Mutations in a nanobody modelled against a RelE family toxin

An arginine near the N-terminus of the target, a type II toxin-antitoxin system RelE family toxin from Pseudomonadota, marked a site where a charged helix adjoined hydrophobic strand residues. All structures and outcomes below are predictions from a structural model, plausible but never measured.

Target sequence: MSRSDRFRIAEKLEQLGRNPDDSSLDIKKLEGEPYFRLRVGNWRIIFERHDVVKIIAVEKIKPRGDAYK

Starting nanobody sequence: QVQLQESGGGLVQAGGSLRLSCAASEHGVVFQATGWFRQAPGKEREFVAAIRGIGDSTYYADSVKGRFTISRDNAKRTQYLQMSSLKPEDTAVYYCAATYIAVGPIEEESFDYWGQGTQVTVSS

Computed backbone of the complex, before any changes:
């Protein structure tokens, strides 16, 4: 993860923490699970929220046909 | 921006104990990693201890393993370093650190937020 991506993600997470209903955040509820997805550029942050936001996973959105192992 | 503030530093005799605290300003998101680093005069800042992940896995530098215990209370936005069996070589400024995203090895570059530091002095 690049330094610039870390900065962008951290900035969005601070916004999420302050206002979970911020319409500028790209959030979707994951069907059938108690999780949400925040998108920041090419990254997906999977999180749950009760009293506070807890990050479950951070995933890079990969191009189709990625052959890296 | 999240701010971190250390407390609990001071002067202690060798063999003594101290508990450091690190309070974070309100942020609404649980840090994926929190940790402590220290810097002695004339030396580079070095890793001491960290907590990583939802399960709060703990990691320690070899020089403090068995003597120091890291913990955190996410509801209070506070992490702690319990230091026991202190030695003069533990004398340093101790910094707390945190990050929302913990990807890869636990190292200084992995942490985005840093406290100002608290002095710990262990006399012989």
């Amino acid at each position: 993860m690049s330094r610039s991506d870390r900065f962008r993600i951290a900035e969005k997470l601070e916004q999420l923490g302050r206002n979970p209903d911020d319409s500028s955040l790209d959030i979707k509820k994951l069907e059938g699970e108690p999780y949400f997805r925040l998108r920041v550029g090419n990254w997906r942050i999977i999180f749950e929220r009760h009293d506070v936001v807890k990050i479950i996973a951070v995933e890079k959105i990969k191009p189709r046909g990625d052959a890296y192992k | 921006q999240v701010q971190l503030q250390e407390s609990g530093g001071g002067l202690v005799q060798a063999g003594g104990s101290l508990r450091l605290s690190c309070a974070a300003s309100e942020h609404g998101v649980v840090f994926q990693a929190t940790g402590w680093f220290r810097q002695a005069p004339g030396k580079e800042r070095e890793f001491v201890a960290a907590i990583r992940g939802i399960g709060d896995s703990t990691y320690y530098a070899d020089s403090v393993k068995g003597r120091f215990t890291i913990s955190r209370d996410n509801a209070k936005r506070t992490q702690y370093l319990q230091m026991s069996s202190l030695k003069p070589e533990d004398t340093a400024v101790y910094y707390c650190a945190a990050t929302y995203i913990a990807v890869g090895p636990i190292e200084e570059e992995s942490f985005d937020y840093w406290g100002q530091g608290t002095q710990v002095t262990v006399s012989s």

Residues were numbered sequentially along each chain, without an antibody numbering scheme. Initially, the target's Arg6 formed a salt bridge with Asp112 in the binder's CDR3, and its Glu14 hydrogen-bonded to binder Tyr113. CDR1 lay along target residues 52 to 55. Mutations were always in the binder, and each mutant was compared with its parent, the best design up to that point.

1. Ser110Gln altered a CDR3 residue whose backbone hydrogen-bonded to target Arg6. In short, binding was likely unchanged, and the parent was kept. Gln110 only grazed Arg6, and binder Tyr100 lost contact with target Ala10, suggesting that both interactions were dispensable here.

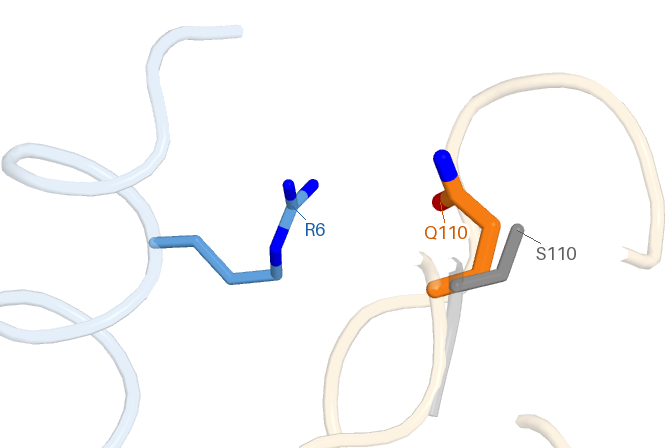
Ser110Gln beside target Arg6, with the old side chain in gray, the new one in orange and target residues in blue. Throughout, dashed lines are the polar contacts of just the one model drawn; the text follows the consensus of the predictions, so the two can differ.

2. Ser110Asn placed a shorter amide at the same Arg6 contact. It produced essentially unaltered predicted binding and was not retained. The backbone hydrogen bond survived. Binder Ile101 gained target Arg6 and Ala10 but lost Leu13, Val103 reached target Met1, and Tyr100 left target Ala10 and Glu14. These shifts may have offset one another.

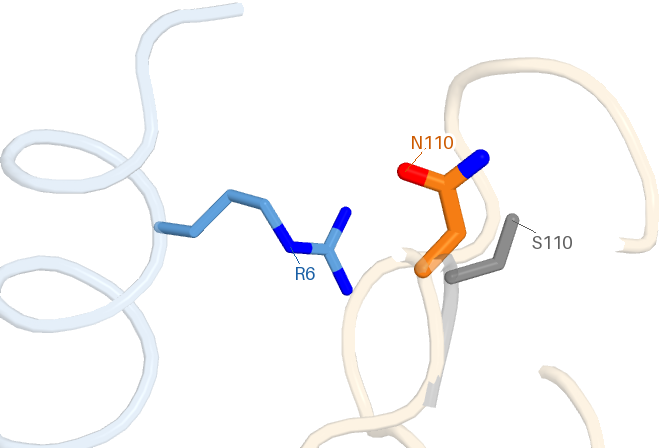
Ser110Asn beside target Arg6.

3. Ser110Asp put a negative charge where serine had bonded to target Arg6. Set against the parent, the mutant was modelled as a roughly equivalent binder and was dropped. Asp110 kept the backbone bond and added a salt bridge to Arg6, while binder Val103 touched target Val58. With binder Asp112 already paired to this arginine, another carboxylate may have had little to add.

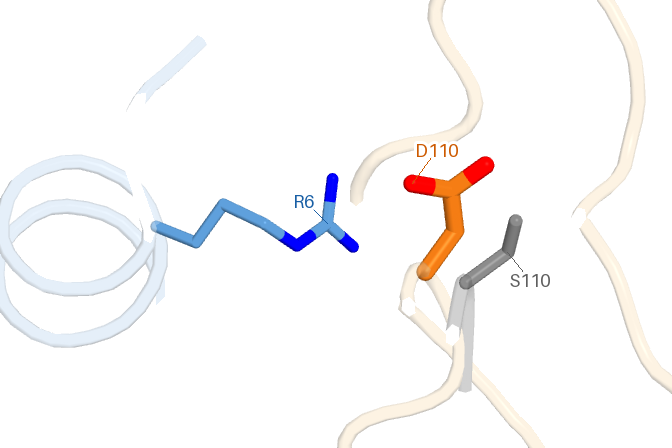
Ser110Asp beside target Arg6.

4. Ile101Gly removed a CDR3 side chain that rested against target Met1, Ile9, Leu13 and Val58. This greatly reduced predicted binding, and isoleucine was kept. The mutant could not be placed reliably on the target. Glycine probably left the hydrophobic patch uncovered and may also have loosened the loop.

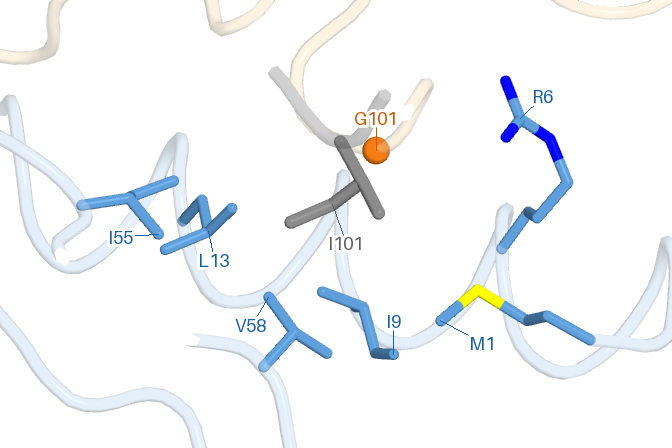
Ile101Gly laid onto the parent's pose, with target Met1, Arg6, Ile9, Leu13, Ile55 and Val58.

5. Gly28Thr added a side chain to a CDR1 residue that made a main-chain hydrogen bond with the backbone of target Val53. The mutation was predicted to be about neutral and was not adopted. Thr28 preserved that bond and formed another to the backbone of target Gly17. Such a bond may merely have replaced one to water.

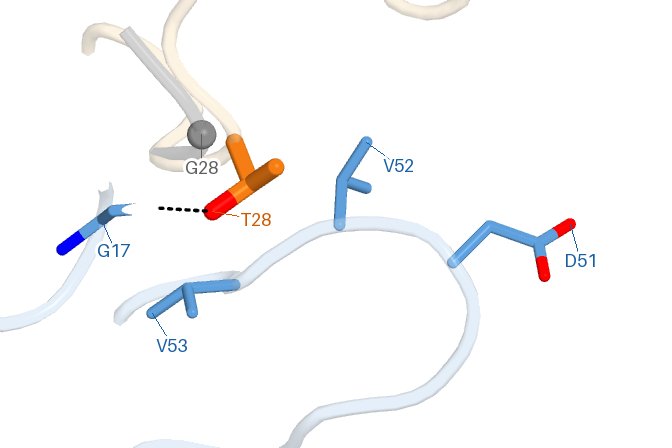
Gly28Thr near target Gly17, Asp51, Val52 and Val53.

6. Val29Trp enlarged a CDR1 residue that lay against target Val53 and Ile55. The likely result was much worse binding, so valine stayed. No dependable binding geometry emerged. The indole was probably too bulky for a position flanked by residues that hydrogen-bonded closely to the target strand.

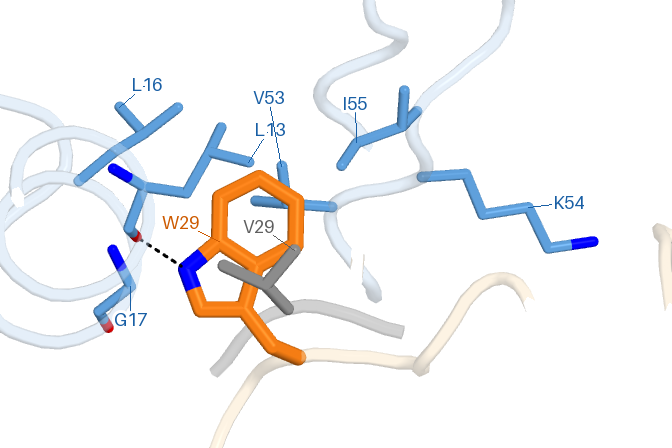
Val29Trp with target Leu13, Leu16, Gly17, Val53, Lys54 and Ile55.

7. Tyr100His replaced the CDR3 ring that covered Ala10, Leu13 and Glu14 on the target helix. It yielded weaker predicted binding and was discarded. The mutant's position on the target was uncertain, but a smaller, more polar ring would be expected to cover this partly nonpolar surface less well.

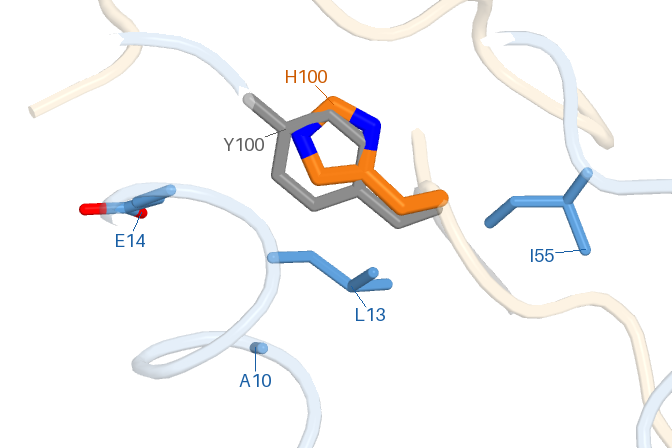
Tyr100His with target Ala10, Leu13, Glu14 and Ile55.

8. Gly28Arg introduced a long, basic side chain at the backbone link to target Val53. The mutant was computed to bind about as well as the parent, which remained in place. Arg28 kept the link and leaned on target Gly17, apparently too small an addition to matter in this background.

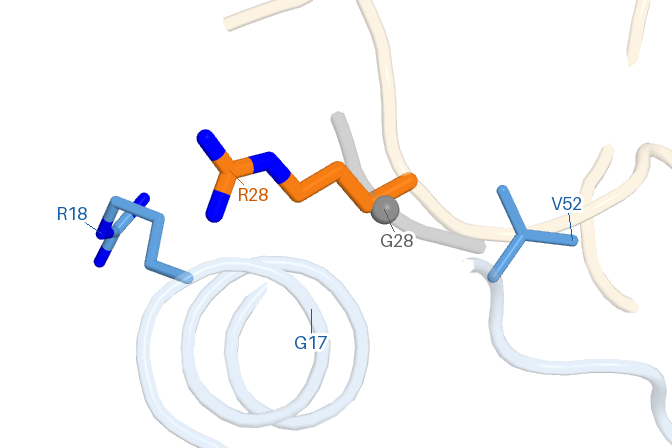
Gly28Arg near target Gly17, Arg18 and Val52.

9. Gly28Ser offered a small hydroxyl at the same link to target Val53. It did not appreciably alter predicted binding and was set aside. Like threonine, serine bonded to the backbone of target Gly17, although binder Val29 lost target Ile55 and binder Ile101 lost target Val58. The Val53 bond persisted with each side chain, which may explain the tolerance at this position.

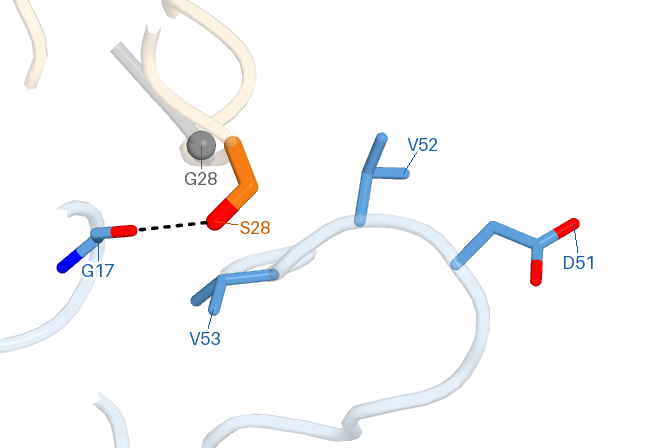
Ser at binder position 28 (Gly28Ser) near target Gly17, Asp51, Val52 and Val53.

10. Glu109Leu exchanged an acidic CDR3 residue that only brushed target Arg6 for a hydrophobic one. It was predicted to benefit binding, and the mutant became the parent. Leu109 had no lasting target contact, but its neighbour Ser110 now nestled against Arg6. The gain was perhaps indirect, arising from how this acidic stretch of the loop settled.

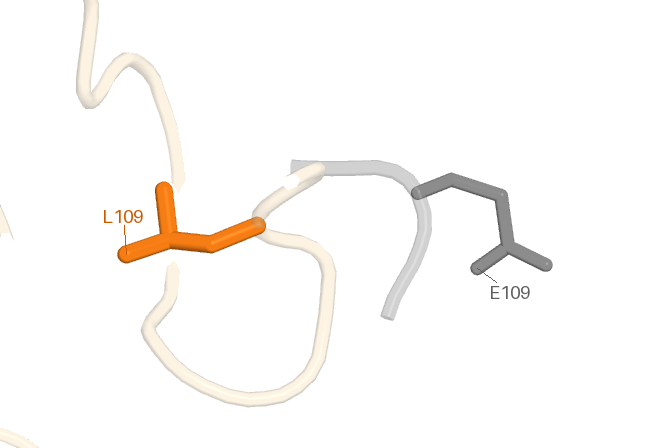
Glu109Leu with the parent laid onto the new pose, where no target residue was near enough to draw.

11. Ile54Ser made a CDR2 residue smaller and more polar, at a position with no persistent target contact. The upshot was likely better binding, and the mutation was carried forward. Ser54 also stayed clear of the target, while binder Val30 lost contact with target Lys54 and binder Ile101 lost a backbone hydrogen bond to target Arg6. The contacts did not explain the improvement.

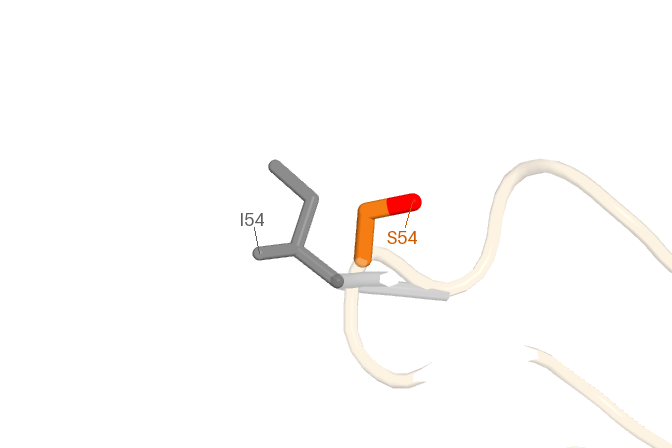
Ile54Ser, with no target residue close enough to be shown.

12. Gly53Glu/Val103Leu changed a CDR2 glycine that had no regular target contact and a CDR3 valine that touched target Val58. Together they produced tighter predicted binding, and both entered the parent. Binder Glu53 formed a salt bridge with target Lys54, Leu103 spanned target Met1 and Val58, and Ile101 recovered its backbone bond to target Arg6. Charge pairing and wider hydrophobic coverage were both plausible causes, but neither mutation was tested alone.

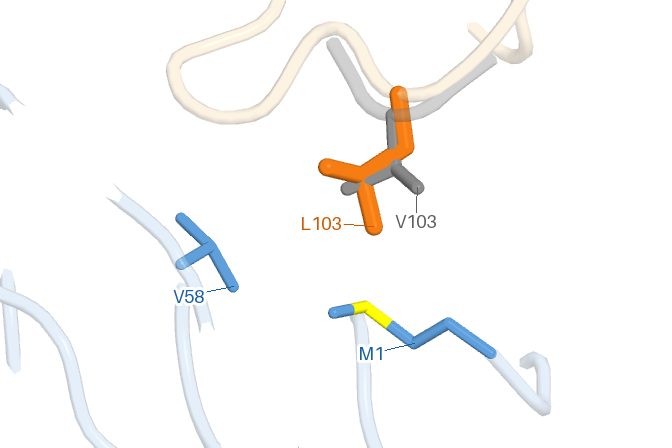
Val103Leu with target Met1 and Val58.

13. Ala33Asp introduced a charge at a CDR1 position that made no consistent contact with the target. Relative to the parent, the mutant was a weaker binder in the model and was rejected. Asp33 likewise stayed off the target. Binder Val29 gained target Ile55, but Ile101 traded target Leu13 and Val58 for Arg6, and Ser110 no longer pressed against that arginine. The carboxylate may have disturbed the loops' arrangement, drawing Ile101 partly off its hydrophobic patch.

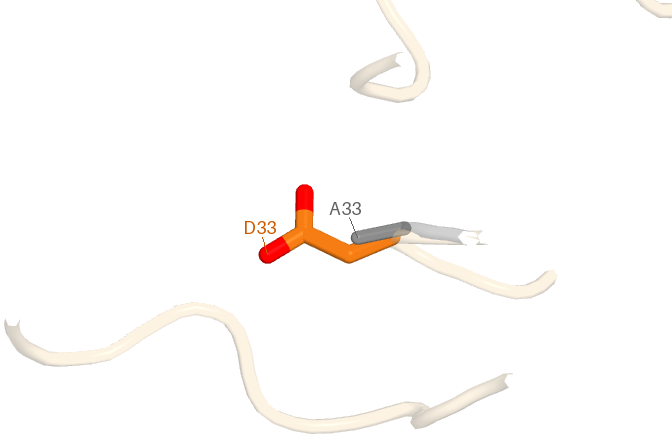
Ala33Asp, with no target residue within drawing range.

14. Ser110Asn was revisited in the current parent, where the serine both lay against target Arg6 and bonded to it through the backbone. It left predicted binding about the same, and serine was kept. Asn110 still touched Arg6 but lacked the hydrogen bond, and the salt bridge from binder Glu53 to target Lys54 disappeared. Neither interaction seemed essential.

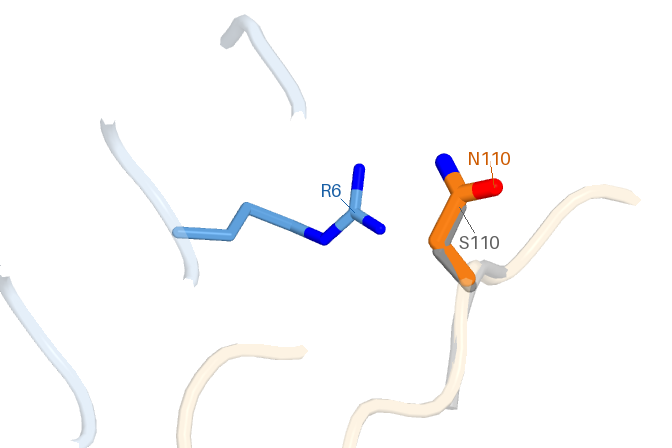
Ser110Asn in the updated parent, beside target Arg6.

15. Gly28Arg was also retested, with the glycine still bonded to the backbone of target Val53. In this background it was predicted to be beneficial and was incorporated. Arg28 preserved the bond and lay along target Gly17 and Arg18, while binder Tyr113 settled against target Glu14. The extra contact may have outweighed repulsion between the arginines, perhaps helped by binder Glu26 pairing with Arg18. Since the same mutation had been neutral earlier, its benefit apparently depended on the intervening changes.

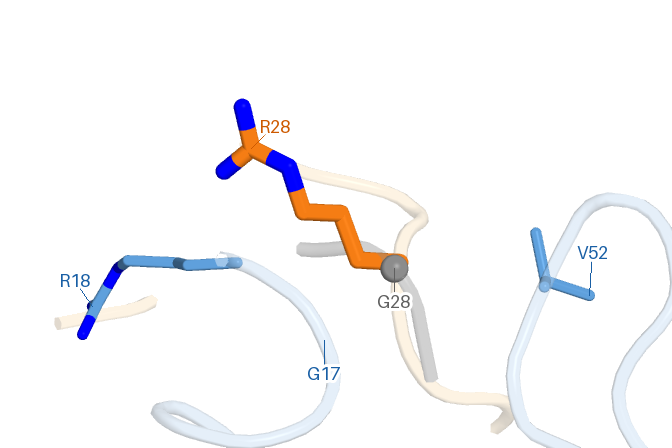
Gly28Arg in the updated parent, near target Gly17, Arg18 and Val52.

16. Thr99Ala removed the hydroxyl from a CDR3 residue that hydrogen-bonded to target Arg6 in the parent. The forecast was worse binding, and threonine was retained. Ala99 made only marginal contact with Arg6. The lost hydrogen bond probably mattered more than a new contact between binder Ile101 and target Ile55.

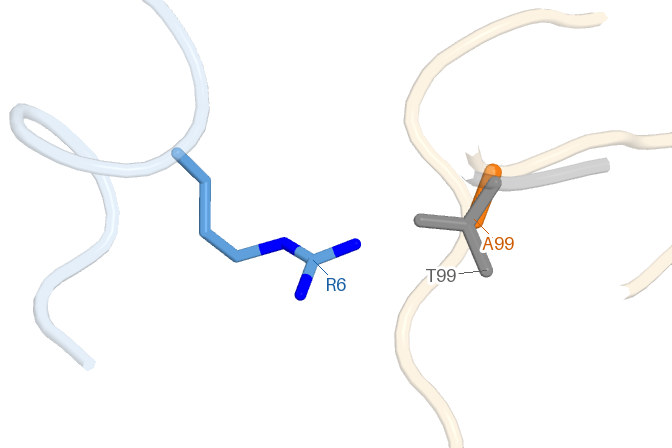
Thr99Ala beside target Arg6.

The best design overall was mutant 15, which carried Gly28Arg/Gly53Glu/Ile54Ser/Val103Leu/Glu109Leu. It was predicted to bind far better than the starting nanobody, with a confidently modelled interface.

Final nanobody sequence: QVQLQESGGGLVQAGGSLRLSCAASEHRVVFQATGWFRQAPGKEREFVAAIRESGDSTYYADSVKGRFTISRDNAKRTQYLQMSSLKPEDTAVYYCAATYIALGPIEELSFDYWGQGTQVTVSS

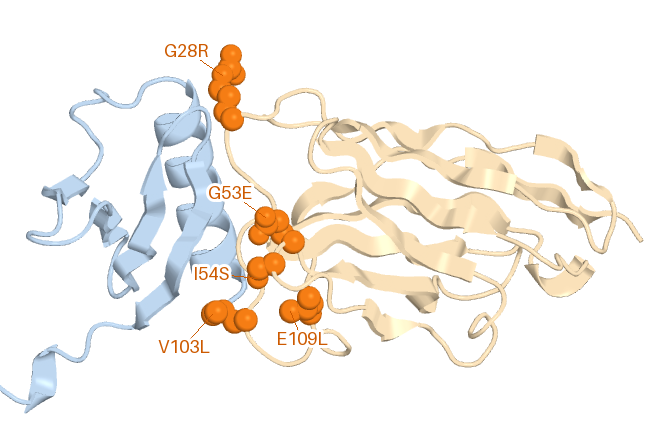
The whole final complex, with the target in pale blue, the binder in pale orange and side chains differing from the start as orange spheres.

The predictions favored a hydrophobic centre edged by polar partners. At the centre, they called for a substantial aliphatic side chain at binder position 101 against target Met1, Ile9 and Val58, and a large aromatic ring at 100 over target Ala10, Leu13 and Glu14. Target Arg6 was served by a hydroxyl at binder 99 and a carboxylate at 112, whereas the side chain at 110 mattered little. Binder Tyr113 supplied a hydrogen bond to target Glu14. In CDR1, the favored arrangement had backbone bonds from positions 28 and 30 to target Val53, with a compact hydrophobic residue between them.

The predictions also favored Leu109 and Ser54 away from direct contact, Glu53 and Leu103 as a pair facing target Lys54 and Met1/Val58 respectively, and Arg28 once these were present. They argued against stripping the side chain from binder position 101, placing histidine at 100 or tryptophan at 29, removing the hydroxyl at 99, and introducing aspartate at 33.